A minibinder against an HTH hxlR-type domain-containing protein

The starting design was a largely helical minibinder of 94 residues, and it could not be placed with confidence anywhere on its target, an HTH hxlR-type domain-containing protein. All structures and binding outcomes described here were computed rather than measured.

Target sequence: MARDDTAWTDPGCPVARTIDVVGDRWSLLIVRDAMDGARSFTDFQQRTGIARNILADRLRKLTGHGLLAQIDAPSGRRKLYTLTEAGKDLFPVIVTLRQWGERHAFEPGEPHSVLVDAAGAPVPDLRPTAADGSPLTSDTTSVQRPA

Starting binder sequence: ETKEEKNAAKMLIYLLGKYGVPFSLDIEYEDLLNVVYDMIEHDPDEMAKVLYGVESDFLKNKDDFVEEYGEESVELLTKALKELMEILEKVLNN

Predicted complex (target, then binder):
Amino acid sequence: MARDDTAWTDPGCPVARTIDVVGDRWSLLIVRDAMDGARSFTDFQQRTGIARNILADRLRKLTGHGLLAQIDAPSGRRKLYTLTEAGKDLFPVIVTLRQWGERHAFEPGEPHSVLVDAAGAPVPDLRPTAADGSPLTSDTTSVQRPA
Amino acid sequence: ETKEEKNAAKMLIYLLGKYGVPFSLDIEYEDLLNVVYDMIEHDPDEMAKVLYGVESDFLKNKDDFVEEYGEESVELLTKALKELMEILEKVLNN
């Protein structure tokens, strides 16, 4: 039985709800690796280095929140993990995390991985824009809470 | 997780630990089994050494496990070990 973990930190805030689901140290890295083709427990463990108990718990939580689905391996006994549509929708989040990290978490000239499209071109920056195409910033936006 | 599953996990974690495959007790039984199945597929030769030892020690101490954890819990682990050993033999023979 999956653990019931539905108490929201800030129930009216989509950002807070997202963090309640994937805001631990490992969840978004697991999602990243699932996007890169990781499917088995060992795939995730080798790529992330997460201790077995922690990884098992995180995979269970991501499955319980509907970001991963467990499926049977062709051999029939072990479980594999695949992204759901909700899990796949985290791709723009992964892209913007990458963009922030590239700008702020590397020394000048320090090498890092590059996200490329099918033609090998770097993926352009993802930035919020208004309907007229002009850029939006935190200075030009506000949050409206429900009544 | 049932009481029987929790007890089966305790027995399996104890036995796996004796053969160099440690877990802490906060893993759920279903997750524990899934990890062991995945380890069999990844490294069947190493897991053969581990699981033959685990099965031997389980059978040797079965009466003590029944006394401590009850027959229902021991039956659950017996079934699980049988399935694990079947998968191990299948993988080793491929």

Each variant was made from the best design so far, called the incumbent, and compared with it. All substitutions were in the binder.

The predicted affinity conferred by Glu41→Lys, in helix 2, trailed that of the starting design. The substitution reversed a charge, but neither design had a reliable pose, so no contact could explain the difference. The starting design remained the incumbent.

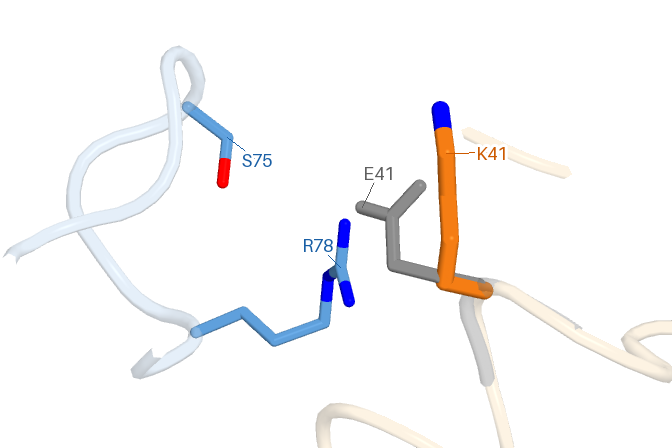
Glu41→Lys, with the old side chain in gray, the new one in orange and target residues Ser75 and Arg78 in blue. In every panel, a dashed line is a polar contact in that particular model; the text counts only contacts that most of the models share.

With Ile87→Asp in helix 4, the binder was predicted to bind far more strongly. It now took up a definite position, with Asp87 lying against target Arg77 and hydrogen bonding to its backbone. A carboxylate can accept a hydrogen bond where isoleucine's side chain cannot, and its charge probably suited this arginine-bearing target loop. The variant became the incumbent.

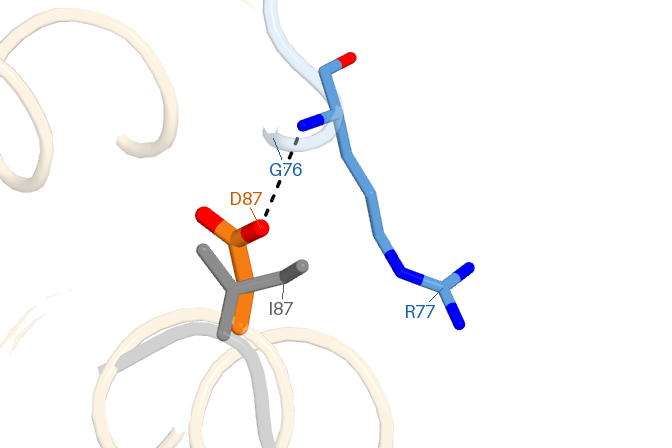
Ile87→Asp, with target Gly76 and Arg77.

The modelled affinity of the Phe23→Ile variant, set against the incumbent, came out behind. Both side chains rested on target Arg52 from the binder loop preceding helix 2. Binder Ser24, however, lost its backbone hydrogen bond to target Asn53, while binder Ile27 and Asp31 gained contacts with target Asn53 and Ala56, respectively. The loop may have settled less favorably without the ring.

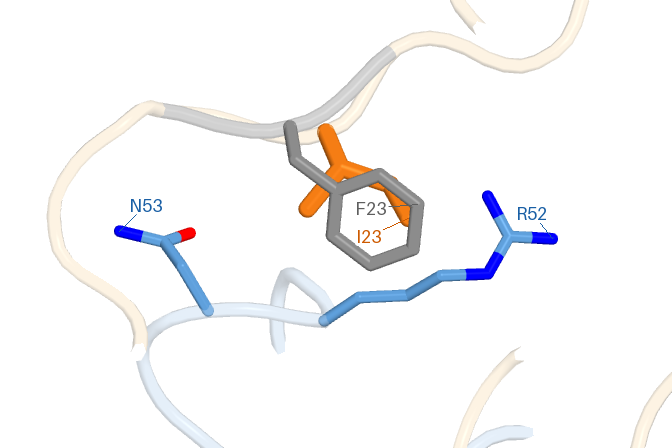
Phe23→Ile, with target Arg52 and Asn53.

The computed affinity conferred by Phe23→Leu fell short of the incumbent's. Leucine kept the contact with target Arg52, and binder Glu28 gained a salt bridge to target Arg60. Since neither aliphatic replacement matched phenylalanine, a flat ring was probably a better partner for the arginine's planar, charged end. Phe23 stayed.

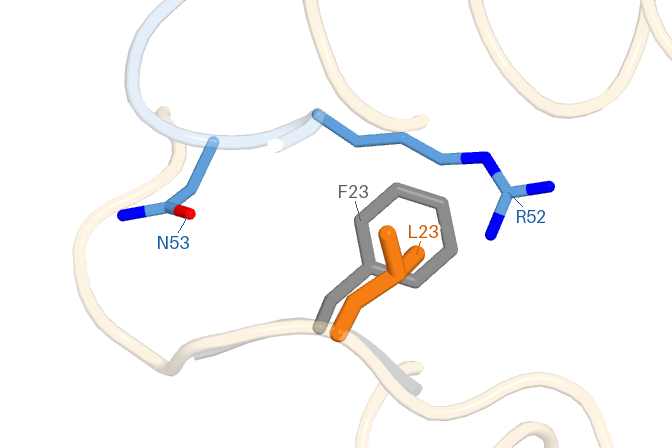
Phe23→Leu, with target Arg52 and Asn53.

When helix 2 carried Val35→Ser, the binder was expected to bind far less strongly. Valine had sat against target Phe41, and with serine the complex no longer had a dependable pose. A small polar side chain presumably made a poor cover for that hydrophobic ring, and valine was retained.

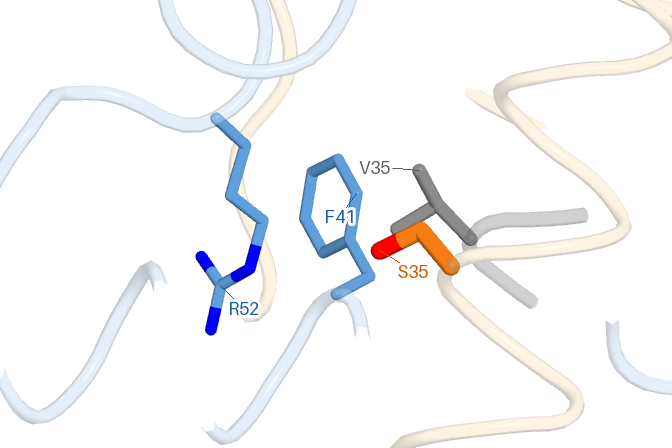
Val35→Ser, with target Phe41 and Arg52.

The Glu28→Asp + Val35→Ile variant came out behind the incumbent in predicted affinity. In the binder loop, Asp28 kept glutamate's contact with target Arg60 and added a salt bridge, while Ile35 met target Phe41 as valine had. Elsewhere, binder Glu30 lost its own bridge to Arg60, and binder Asp87 lost its hydrogen bond to the target Arg77 backbone. The new bridge thus looked like an exchange rather than a gain, though the pair did not reveal which substitution was costly.

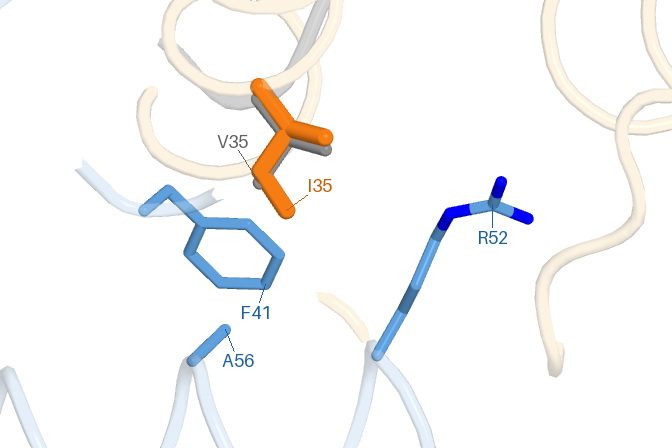
Val35→Ile, with target Phe41, Arg52 and Ala56.

The modelled affinity conferred by Asp87→Glu roughly equalled that of the incumbent. Glutamate preserved both the packing against target Arg77 and the hydrogen bond to its backbone, and it also reached target Gly76. The site appeared to accept an acid of either length. With no clear gain, Asp87 was kept.

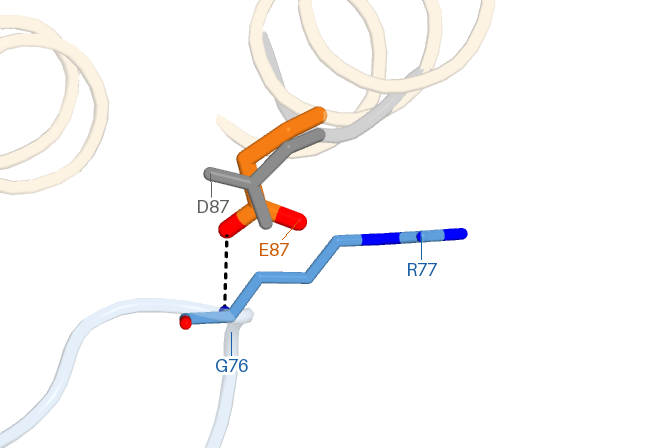
Asp87→Glu, with target Gly76 and Arg77.

With Ile27→Asp + Asp87→Ser, binding was predicted to be far weaker. Ile27 had leaned on target Ala56 from the binder loop, and Asp87 had held the target Arg77 backbone, but the variant could not be placed reliably. Putting a charge against a nonpolar alanine and removing an acid beside an arginine were both plausible causes. Neither substitution was carried forward.

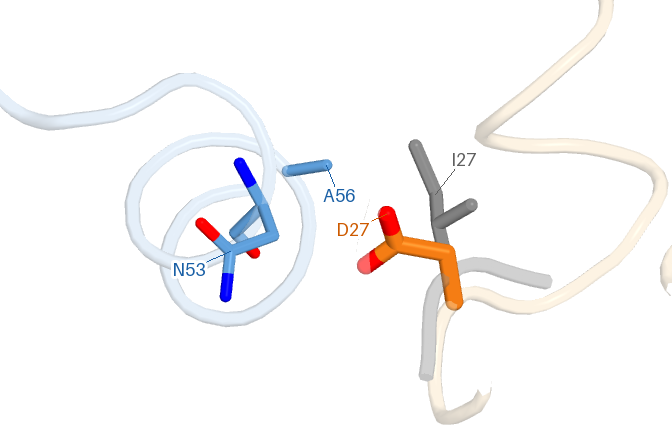
Ile27→Asp, with target Asn53 and Ala56.

The computed affinity of the Asp38→Ala variant came out far behind the incumbent's. From helix 2, Asp38 had hydrogen bonded to both the backbone and side chain of target Thr42, lain against target Phe41 and Arg78, and formed a salt bridge with that arginine. Alanine's methyl group can supply none of those polar bonds, which likely explained why the pose became uncertain.

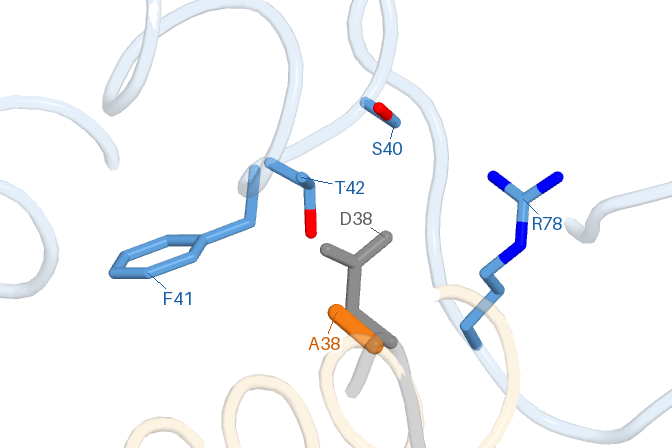
Asp38→Ala, with target Ser40, Phe41, Thr42 and Arg78.

The predicted affinity conferred by Glu67→Lys, in helix 3, exceeded that of the incumbent. Neither side chain made a lasting contact with the target, so the interface did not explain the gain. An altered charge balance within this acidic binder was one possibility. Lys67 joined Asp87 in the new incumbent.

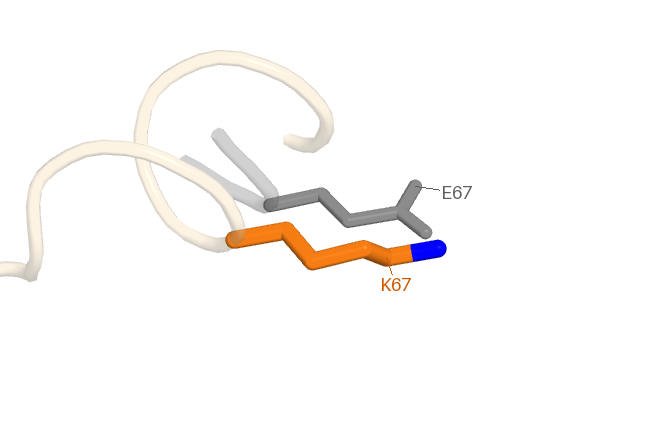
Glu67→Lys, with no target residue close enough to be drawn.

Given Val35→Ile alone, the binder was expected to bind about as strongly as the incumbent. Isoleucine took over valine's contact with target Phe41, apparently preserving the hydrophobic character that serine had lacked. This hinted that Glu28→Asp had been the burden in the earlier pair, although that comparison predated Lys67. Val35 remained.

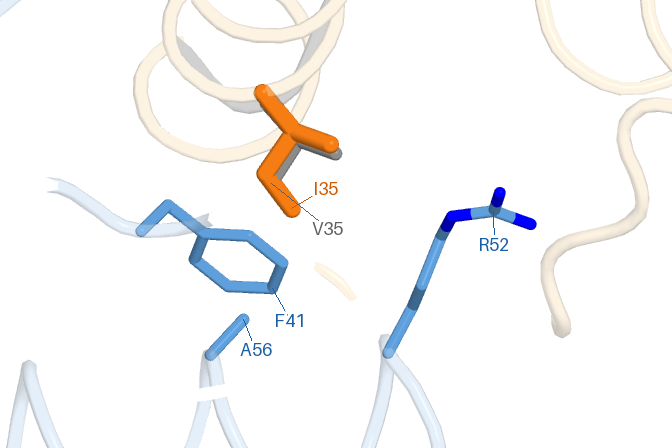
Val35→Ile, with target Phe41, Arg52 and Ala56.

The modelled affinity of the Pro22→Asp variant, set against the incumbent, came out about even. Proline, in the binder loop, had only grazed target Arg52, whereas Asp22 hydrogen bonded to it through the binder backbone. Removing proline's rigidity may have cost about as much as the bond provided. The substitution was not adopted from this variant.

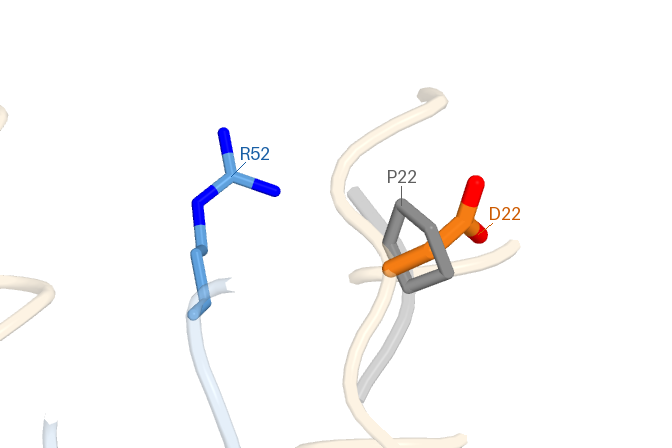
Pro22→Asp, with target Arg52.

The computed affinity conferred by Ser24→Phe + Glu30→Ile trailed the incumbent's. Phe24 kept the loop's backbone hydrogen bond to target Asn53 but replaced serine's side-chain bond with packing. In helix 2, position 30 only brushed target Arg60 before and after, and binder Pro22 gained a backbone hydrogen bond to target Arg52. Losing either the hydroxyl or the negative charge could have been responsible, and the pair was dropped.

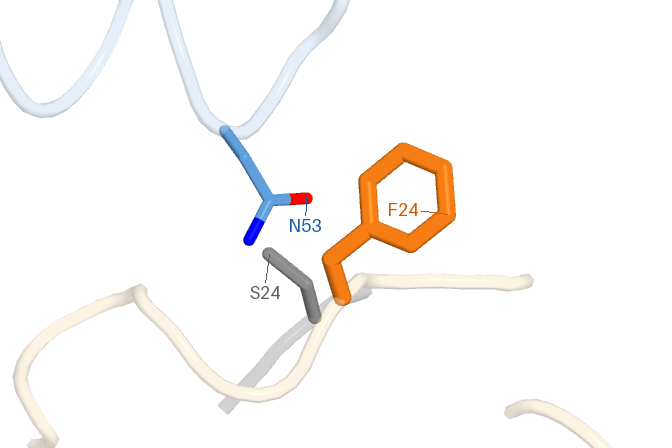
Ser24→Phe, with target Asn53.

With Pro22→Asp + Asp43→Gln, the binder was predicted to bind more strongly. Asp22 again turned a glancing contact with target Arg52 into a backbone hydrogen bond. Position 43, in the loop after helix 2, had no persistent target contact in either form, yet binder Glu41 gained a hydrogen bond to target Ser75 and binder Asp87 a salt bridge to target Arg77. Because Pro22→Asp alone had been neutral, Gln43 seemed to help indirectly, by itself or together with Asp22. Both entered the incumbent.

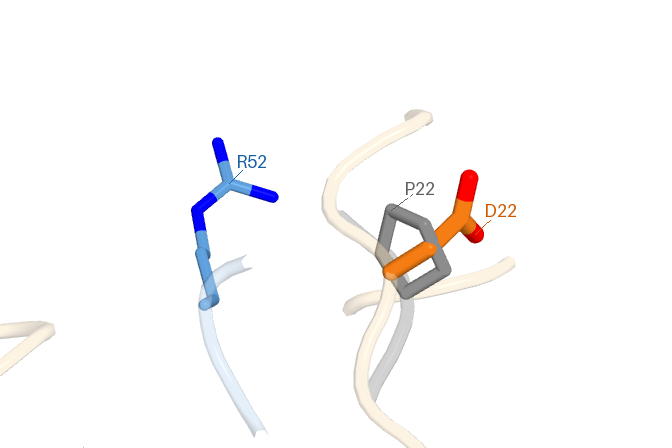
Pro22→Asp, with target Arg52.

The Glu83→Ile + Asp87→Tyr variant came out far behind in modelled affinity. Both helix 4 positions still touched target Arg77, but their hydrogen bonds to it disappeared, as did its salt bridges with binder Asp87 and Glu86. Tyr87 lay against target Ser75 and hydrogen bonded to it, while binder Glu41 lost its bond there. Packing apparently could not replace the cluster of acids around the arginine, although the two substitutions' effects were not separated.

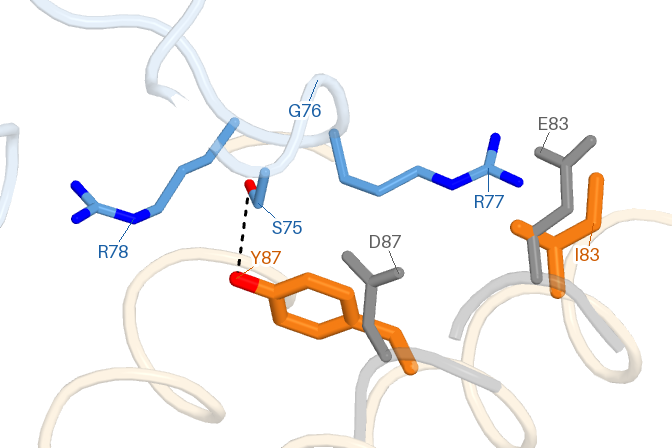
Glu83→Ile + Asp87→Tyr, with target Ser75, Gly76, Arg77 and Arg78.

The predicted affinity conferred by Phe23→Tyr fell far below the incumbent's. The ring still met target Arg52, but binder Asp22, Glu30 and Glu41 lost their polar bonds to target Arg52, Arg60 and Ser75, respectively. An aromatic ring was therefore not enough, and the added hydroxyl may have forced a shift that spread across the interface.

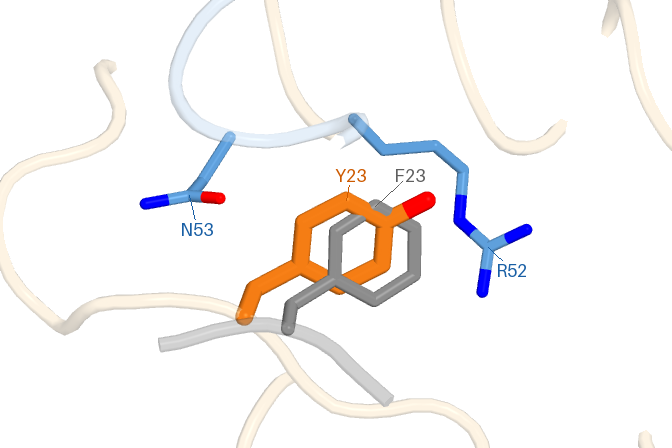
Phe23→Tyr, with target Arg52 and Asn53.

With Asp87→Gln, the binder was expected to bind less strongly. Glutamine rested on target Gly76 and gave up aspartate's packing, hydrogen bond and salt bridge with target Arg77. Binder Glu83 traded its backbone hydrogen bond to Arg77 for a salt bridge, and binder Asp38 gained packing against target Arg78. Since the similarly sized glutamate had been tolerated earlier, the missing charge was the likeliest cause. The incumbent stood.

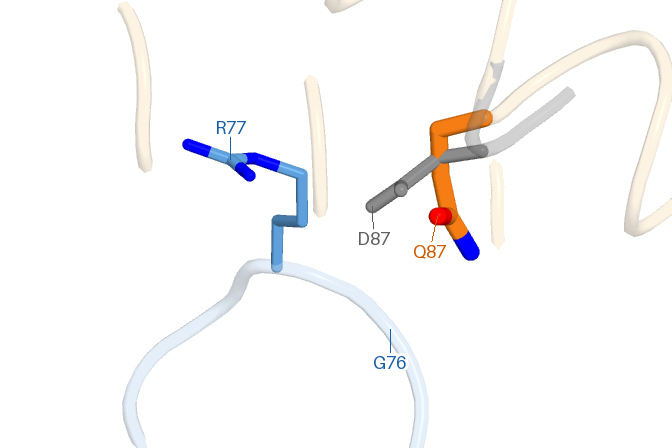
Asp87→Gln, with target Gly76 and Arg77.

The best design overall carried Pro22→Asp + Asp43→Gln + Glu67→Lys + Ile87→Asp. It had a confidently modelled interface and was predicted to bind far better than the starting design.

Final binder sequence: ETKEEKNAAKMLIYLLGKYGVDFSLDIEYEDLLNVVYDMIEHQPDEMAKVLYGVESDFLKNKDDFVKEYGEESVELLTKALKELMEDLEKVLNN

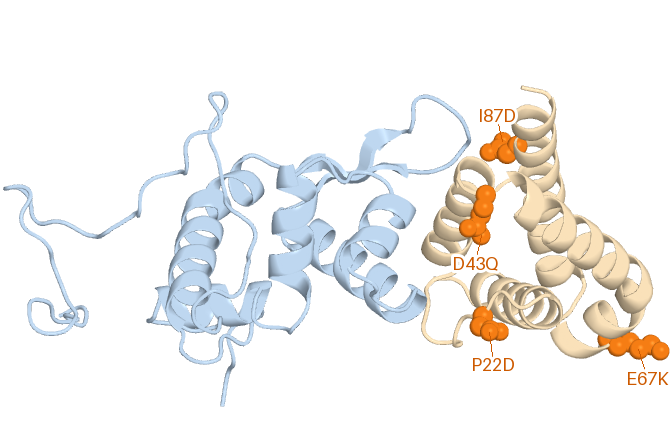
The final complex, with the target in pale blue, the binder in pale orange and the side chains that differ from the start as orange spheres.

The predictions favored a binder that met this arginine-rich site with well-placed acids. Position 87 did best as aspartate or glutamate, joining binder Glu83 and Glu86 around target Arg77. In helix 2, Asp38 linked target Thr42 and Arg78, while binder Glu30 and Asp31 paired with target Arg60. Lys67, and Gln43 together with Asp22, were also favored, although positions 67 and 43 made no steady contact with the target.

Among the uncharged contacts, the predictions preferred valine or isoleucine at binder position 35 against target Phe41, and phenylalanine at position 23 against target Arg52. Binder Ser24 at target Asn53 and binder Ile27 at target Ala56 also seemed worth keeping, though each was changed only as part of a pair. The changes to avoid were an uncharged residue at 87, alanine at 38, serine at 35, and even close relatives of phenylalanine at 23.